The starting design was a 64-residue minibinder, modelled with two helices lying against a mostly helical surface of its target, a ParA family protein. All structures and changes in binding described here were computed, not measured.

Target sequence: MKTLAVISRKGGAGKTTLSVNLAITAHLAGLRTMLADIDPQRSASDALRARVGEGPTLAEINAGKLFSTQVQAQNTDFDALVIDTPASPESDVLQAINCADLCVLVCRPTFLDIASVVRSAEAVRRLGKKGLIVLSQAPPRRNGVEPPAVLKAAEALRFTGMPLAAVGLRARAAFQQSIAHGRSVCEWDPGSPAAEEISRLWALLAPILLGQGDIRVRAG

Starting binder sequence: MTGLEKFRAFLREFKAEHIDRGGFLKDAPADPSAEEYRRRRDEAVRAYREMARILERFAREERQ

Modelled complex:
């Protein structure tokens, strides 16, 4: 079994959107998948409860139960555990990092989000864990060109030495619409730009969840 | 330009945009109070200083 921790220390950055999309995508790929929601806001739990039909197993827990839940999931033949983390307290986030095989750090292309993710990257490195940064809520490209805010964010984040995913999530209504119905964006609006973003991100993460590879450092 | 020179130029421009030129106000309501202005500026300065310190340490560690 492999464990992903989805991390954002800033509220509204899109960690729940990503957690739910990754857990559903893993489930649809044939992985026996659990989503552990340790965020007291329970946004990921609410999303999965809105789902009609089969989906990831929901564990609505606090951070203190993460290790025991991980052991139980391992012993009951789960392939993947996705942890949706709170913005605070830091101790809960650190417990999720300690359980993870990979930390996925969600960052909007704004100054305060970038500074927050740099702190999270420090914590992941200090605990000897692997991380991947995913930009979220980015403005769309214009004429194939990345907005200046995205380019500046990517430049700042490269100095962490932590890989930045070559694909990020744009600010798209489809993400909120799909989550409201407990569906991945790939189920909700297949072939859409939002679905393509999740599919590309999944292609980076699937080898790790299958135990077939590590995240590579992206050249700039 | 060297990698270290590029890094320091980046930090200088990042500070100029978000602190010196008032980028910390982009999400503020119109006509913020003096207290709201100061609060936002102080938050941005602290965030920048901590980010710069961490990134400088990462740069040193990557050379080892």
């Amino acid at each position: 079994m492999k464990t992903l921790a989805v991390i954002s220390r800033k509220g509204g950055a899109g960690k729940t959107t990503l957690s739910v999309n990754l857990a559903i995508t893993a489930h649809l790929a044939g992985l026996r998948t659990m989503l552990a929601d340790i965020d007291p806001q329970r946004s990921a739990s609410d999303a999965l409860r809105a789902r009609v039909g089969e989906g990831p197993t929901l564990a609505e827990i606090n951070a203190g139960k993460l290790f025991s839940t991980q052991v139980q999931a391992q012993n009951t033949d789960f392939d993947a555990l996705v942890i949706d983390t709170p913005a605070s307290p830091e101790s809960d986030v650190l417990q999720a990092i300690n359980c993870a095989d990979l930390c996925v750090l969600v960052c909007r292309p704004t100054f305060l989000d970038i500074a927050s993710v740099v702190r999270s990257a420090e914590a992941v490195r200090r605990l000897g864990k692997k991380g991947l940064i995913v930009l979220s809520q980015a403005p769309p490209r214009r004429n194939g060109v990345e907005p200046p805010a995205v380019l500046k964010a990517a430049e700042a984040l490269r100095f962490t030495g932590m890989p930045l995913a070559a694909v990020g999530l744009r600010a798209r209504a489809a993400f909120q619409q799909s989550i409201a119905h407990g569906r991945s964006v790939c189920e909700w609006d297949p072939g859409s730009p939002a679905a393509e973003e999740i599919s590309r991100l999944w292609a980076l993460l699937a080898p790790i969840l299958l135990g077939q590879g590590d995240i590579r450092v992206r050249a700039g | 330009m060297t990698g270290l020179e590029k890094f320091r130029a980046f930090l200088r421009e990042f500070k100029a945009e978000h602190i010196d030129r008032g980028g910390f106000l982009k999400d503020a309501p119109a006509d913020p109070s003096a207290e709201e202005y100061r609060r936002r500026r102080d938050e941005a300065v602290r965030a920048y200083r901590e980010m710069a310190r961490i990134l400088e340490r990462f740069a040193r560690e990557e050379r080892q």

From the binder's first helix, Phe7 and Phe10 met target Phe159, while Phe14, His18 and Ile19 gathered around target Phe111. From the second, Tyr48 also reached Phe111, and Met51, Ile54 and Leu55 surrounded target Val118. Charged side chains along that helix paired with target Arg119, Glu122 and Arg125. This design was the first template, the best so far against which a variant was judged.

## Variant 1: position 55

Carrying Leu55→Ala, the binder was predicted to bind far more weakly than the template. Leu55 had rested against target Val118, Phe159 and Thr160, spanning two target helices. With alanine, the binder could not be placed reliably. A methyl group was probably too short to fill this hydrophobic site.

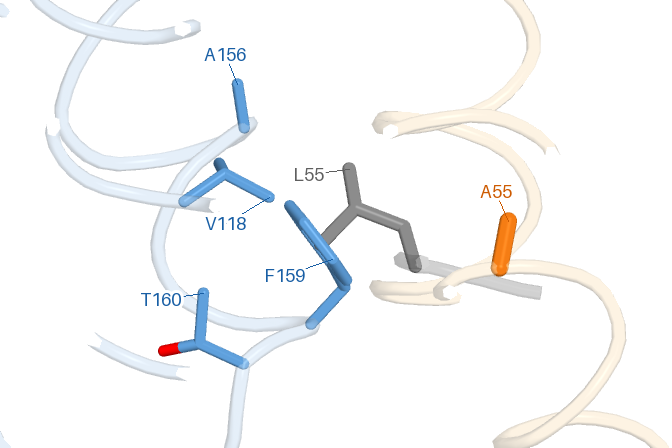
Leu55→Ala beside target Val118, Ala156, Phe159 and Thr160, with the old side chain gray, the new one orange and target residues blue. Each close-up shows one of several predicted models, with close polar atoms joined by dashes; the text counts only contacts that most of the models share.

## Variant 2: position 18

As a result of His18→Asn, predicted affinity increased. Asparagine lay against target Phe111 as histidine had, while binder Ile19 lost touch with that ring. These contacts did not explain the gain. Asn18 was carried forward.

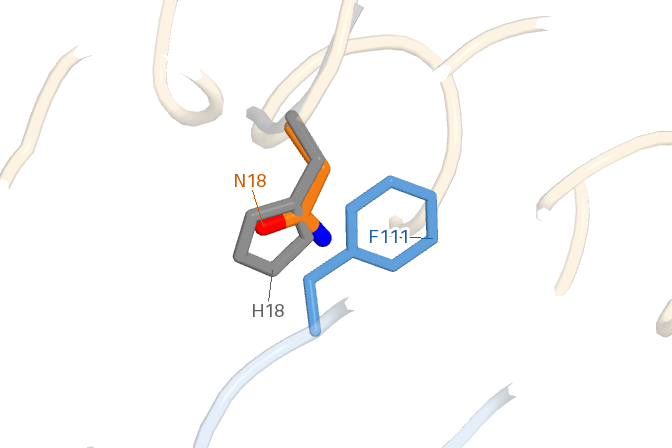
His18→Asn next to target Phe111.

## Variant 3: positions 7 and 63

The binder with Phe7→Ala + Arg63→Asp was expected to bind more tightly than the template. Ala7 still touched target Phe159, now joined by binder Lys6. Binder Ile19 regained target Phe111, and binder Phe14 lost target Ile114. Position 63 made no steady contact before or after. Removing a bulky ring may have let the first helix settle differently, but neither change was tested alone. Both entered the template.

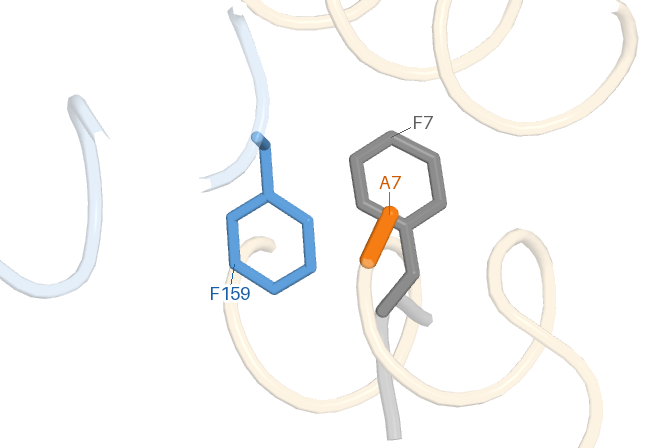
Phe7→Ala next to target Phe159.

## Variant 4: position 57

In the model, Arg57→Gln left the interface about as strong as before. Arginine had formed a salt bridge with target Glu122, whereas glutamine found no lasting partner. The bridge may have been dispensable because binder Arg53 also paired with Glu122. The template kept Arg57.

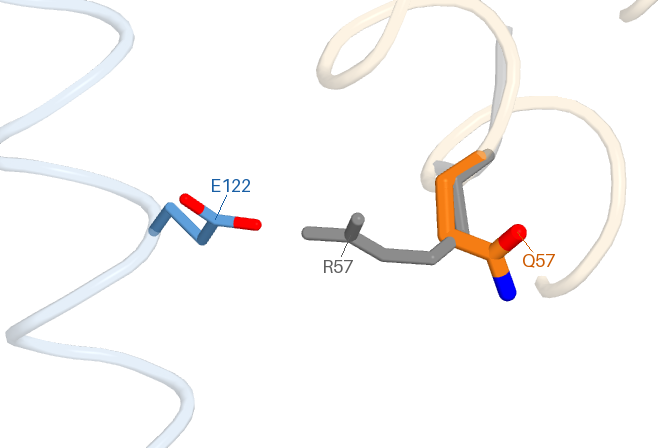
Arg57→Gln with target Glu122.

## Variant 5: positions 10 and 55

Phe10→Ile + Leu55→Gln gave what was computed to be a far poorer binder than the template. Phe10 had covered target Glu155, Ala156 and Phe159, and Leu55 had met target Val118 and Phe159. No dependable complex emerged. Losing the ring, putting a polar amide in a greasy site, or both could have been responsible.

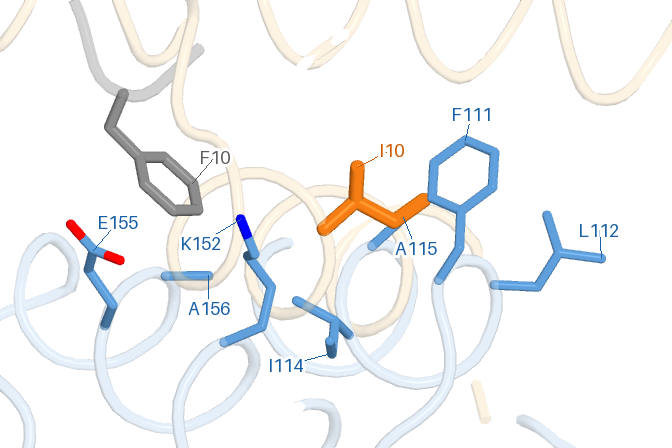
Phe10→Ile, superimposed on the template's pose, with target Phe111, Leu112, Ile114, Ala115, Lys152, Glu155 and Ala156.

## Variant 6: positions 50 and 51

The prediction for Glu50→Leu + Met51→Arg came down to much poorer binding. Glu50 had paired with target Arg119, and Met51 had lain over target Ala115 and Val118. The variant's placement was uncertain, but leucine could not keep a salt bridge, and arginine would have brought charge onto a nonpolar patch. Either may have hurt.

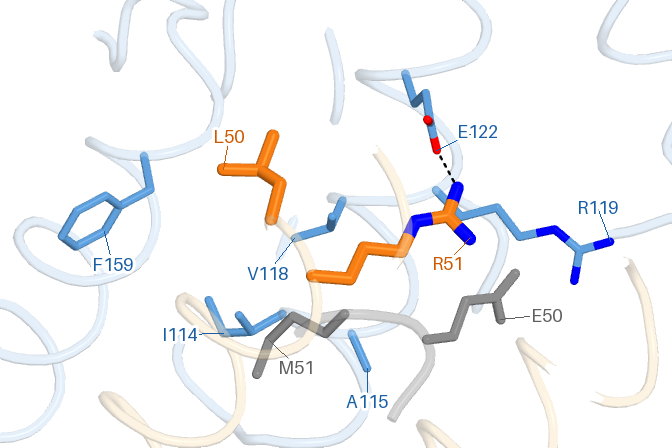
Glu50→Leu + Met51→Arg with target Ile114, Ala115, Val118, Arg119, Glu122 and Phe159.

## Variant 7: positions 48 and 57

With Tyr48→Thr + Arg57→Met, modelled binding was impaired relative to the template. Tyrosine had leaned on target Phe111, which threonine only grazed. Methionine stayed against target Glu122 without the salt bridge. Binder Ile19 also left Phe111, while binder Met51 gained target Ile114. Since losing the bridge had been tolerated with Gln57, reduced cover of Phe111 seemed the likelier cause, though it was not isolated.

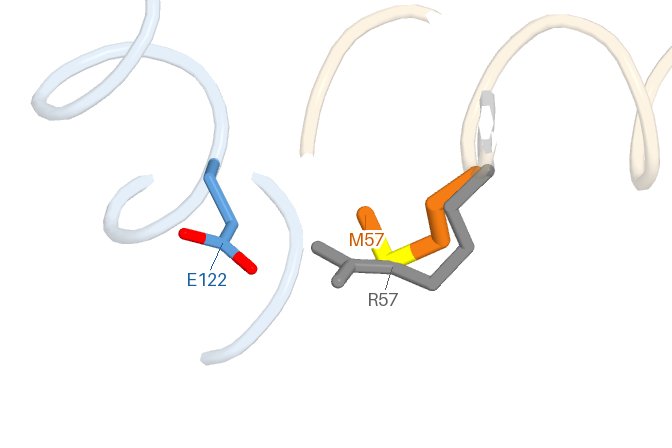
Arg57→Met beside target Glu122.

## Variant 8: positions 51 and 55

Following Met51→Gln + Leu55→Lys, computed affinity fell sharply. The original pair had together covered target Ala115, Val118 and Phe159, and the variant had no convincing bound arrangement. Burying an amide and a charge there would probably have stripped them of water with little in return.

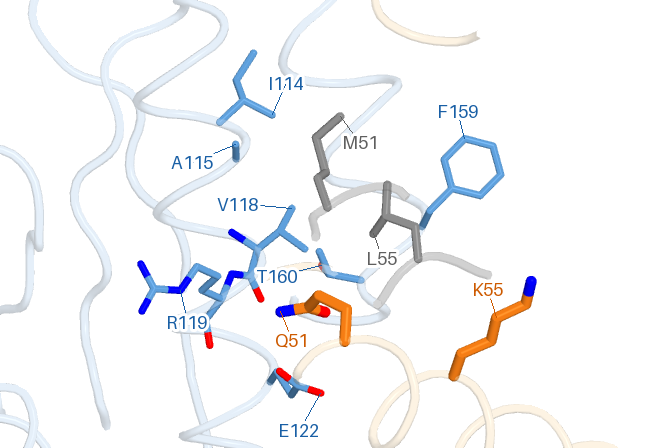
Met51→Gln + Leu55→Lys, superimposed on the template's pose, with target Ile114, Ala115, Val118, Arg119, Glu122, Phe159 and Thr160.

## Variant 9: positions 48 and 57

The binder with Tyr48→Ile + Arg57→His was expected to hold the target far less tightly than the template. The changes removed the ring against target Phe111 and the arginine paired with target Glu122, and the complex was too uncertain to read new contacts from. Like threonine, isoleucine may have been a poor stand-in for an aromatic ring, although His57 could also have contributed.

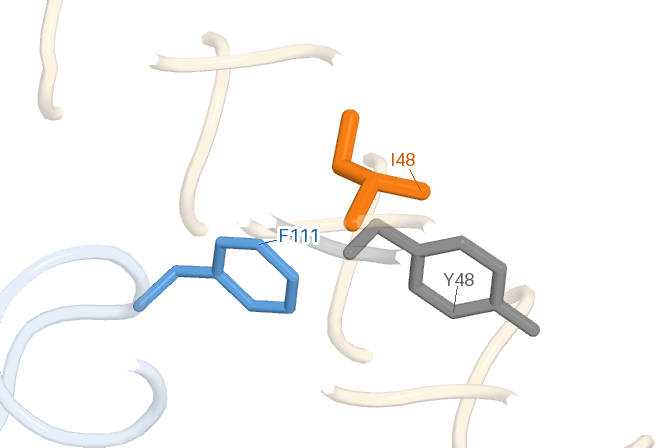
Tyr48→Ile beside target Phe111.

## Variant 10: positions 51 and 58

According to the model, Met51→Leu + Phe58→Tyr greatly weakened the interface. Leucine kept methionine's contacts with target Ala115 and Val118. The ring at 58 stayed on target Arg125 and Thr160 but exchanged Glu122 for Phe159, and binder Ile19 slipped off target Phe111. Such modest shifts did not account for so large a loss. Leucine's branching or tyrosine's hydroxyl may have fitted badly.

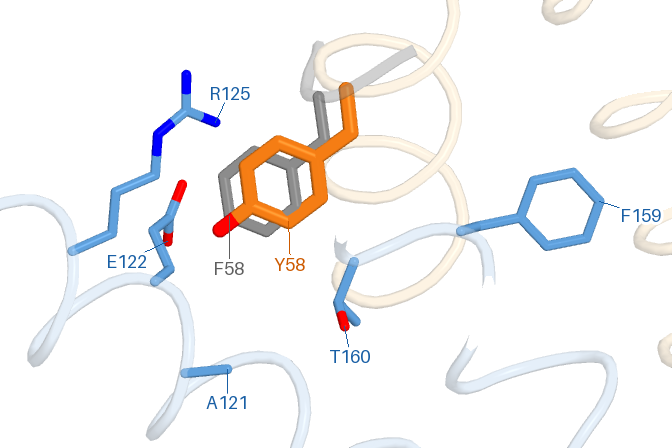
Phe58→Tyr among target Ala121, Glu122, Arg125, Phe159 and Thr160.

## Variant 11: positions 10 and 18

Phe10→Tyr + Asn18→Asp made for a much poorer predicted binder than the template. Both positions kept their partners, and the contacts looked richer: Tyr10 hydrogen-bonded to the backbone of target Lys152, Asp18 formed a salt bridge with its side chain, and binder Met51 reached target Phe111. Contacts alone thus gave no explanation. Perhaps the new bonds failed to repay the cost of partly burying polar groups.

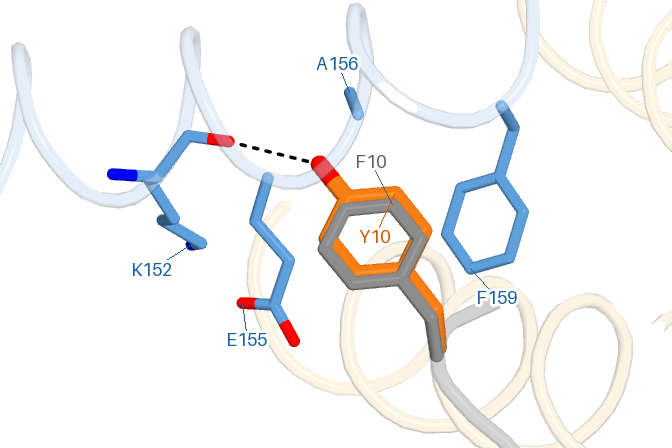
Phe10→Tyr with target Lys152, Glu155, Ala156 and Phe159.

## Variant 12: positions 53 and 54

For Arg53→Tyr + Ile54→Asn, the computed verdict was poorer binding. Tyrosine gave up the salt bridge to target Glu122 and made no steady contact instead. Ile54 had touched target Val118, Arg119 and Glu122; asparagine lost Arg119 and set a polar group beside the valine. Either change could have outweighed the contact that binder Met51 gained with target Ile114.

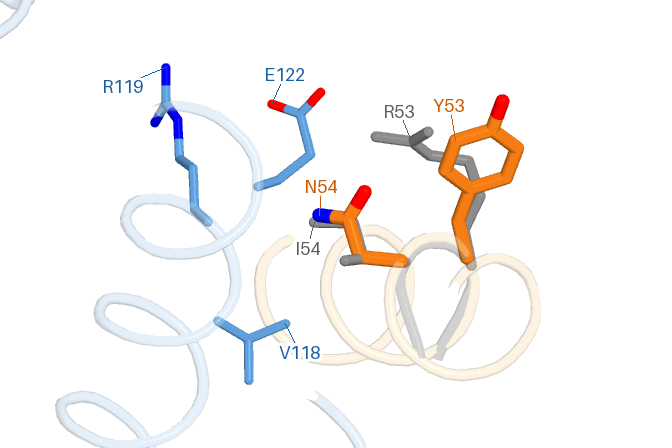
Arg53→Tyr + Ile54→Asn with target Val118, Arg119 and Glu122.

## Variant 13: position 7

Carrying Ala7→Glu, the binder was severely impaired in predicted binding. Glutamate kept the contact with target Phe159 and added a salt bridge to target Arg158, but binder Lys6 came away from Phe159 and binder Ile19 from target Phe111. The longer, charged side chain may have disturbed the seating of the first helix. Ala7 stayed.

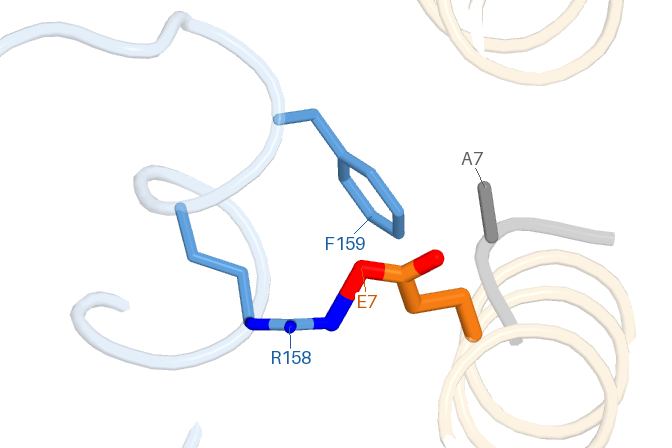
Ala7→Glu beside target Arg158 and Phe159.

## Variant 14: positions 44 and 58

With Ala44→Tyr + Phe58→Trp, predicted affinity rose. Alanine had touched only target Phe111, whereas tyrosine also reached Leu112. Tryptophan kept target Glu122, Arg125 and Thr160 and added Ala121. Binder Phe14 regained target Ile114, and binder Met51 met target Phe111 as binder Ile19 left it. The larger side chains plausibly buried more surface, though their contributions could not be separated. Both were carried forward.

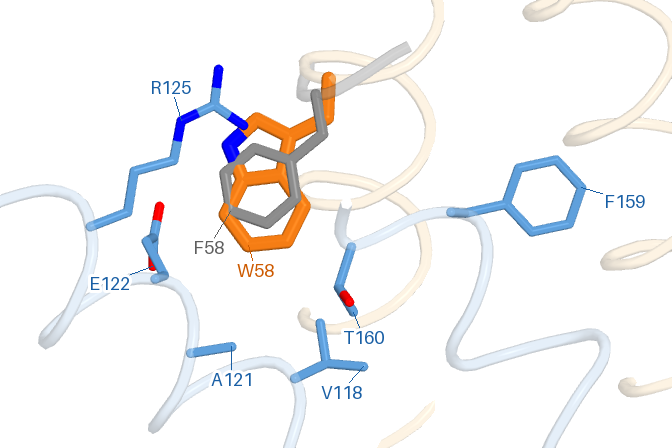
Phe58→Trp among target Val118, Ala121, Glu122, Arg125, Phe159 and Thr160.

## Variant 15: position 53

In the model, Arg53→His left the strength of the interface essentially unchanged. Histidine lost the salt bridge to target Glu122. Meanwhile, binder Glu50 moved away from that like charge and paired with target Arg119, which may have compensated. The template kept Arg53.

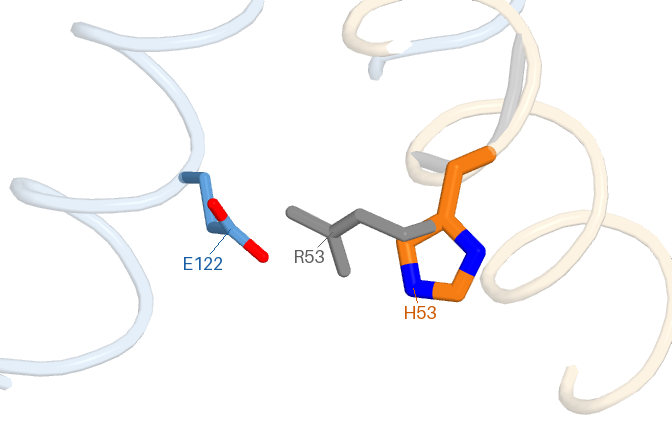
Arg53→His with target Glu122.

## The resulting design and the target's preferences

The best design was variant 14, carrying Phe7→Ala + His18→Asn + Ala44→Tyr + Phe58→Trp + Arg63→Asp. It was predicted to bind far better than the start, with a confidently modelled interface.

Final binder sequence: MTGLEKARAFLREFKAENIDRGGFLKDAPADPSAEEYRRRRDEYVRAYREMARILERWAREEDQ

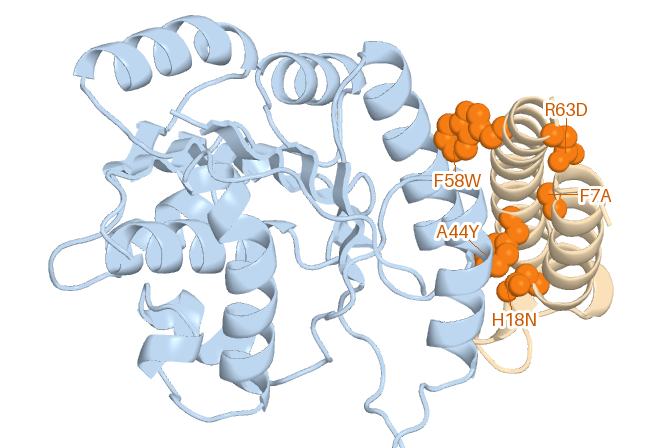
The whole final complex, with the target pale blue, the binder pale orange and side chains that differ from the start as orange spheres.

The predictions favored a hydrophobic core of binder Phe10, Met51, Ile54 and Leu55 over the target surface around Ala115, Val118 and Phe159. The evidence was most direct for Leu55, since the others were changed only in pairs. Around the core, the best design placed aromatic Phe14, Tyr44 and Tyr48 and neutral Asn18 against target Phe111, small Ala7 beside target Phe159, and Trp58 between target Ala121 and Thr160.

At the rim, binder Glu43 and Glu61 complemented target Lys10 and Arg125. Binder Arg53 and Arg57 shared target Glu122, and either could be replaced alone at little predicted cost. The predictions disfavored shrinking Leu55 or putting glutamate at position 7, as well as variants that brought polar groups into the core, removed the ring at 48, or combined Leu51 with Tyr58. Overall, they favored well-fitted nonpolar packing over extra hydrogen bonds and salt bridges.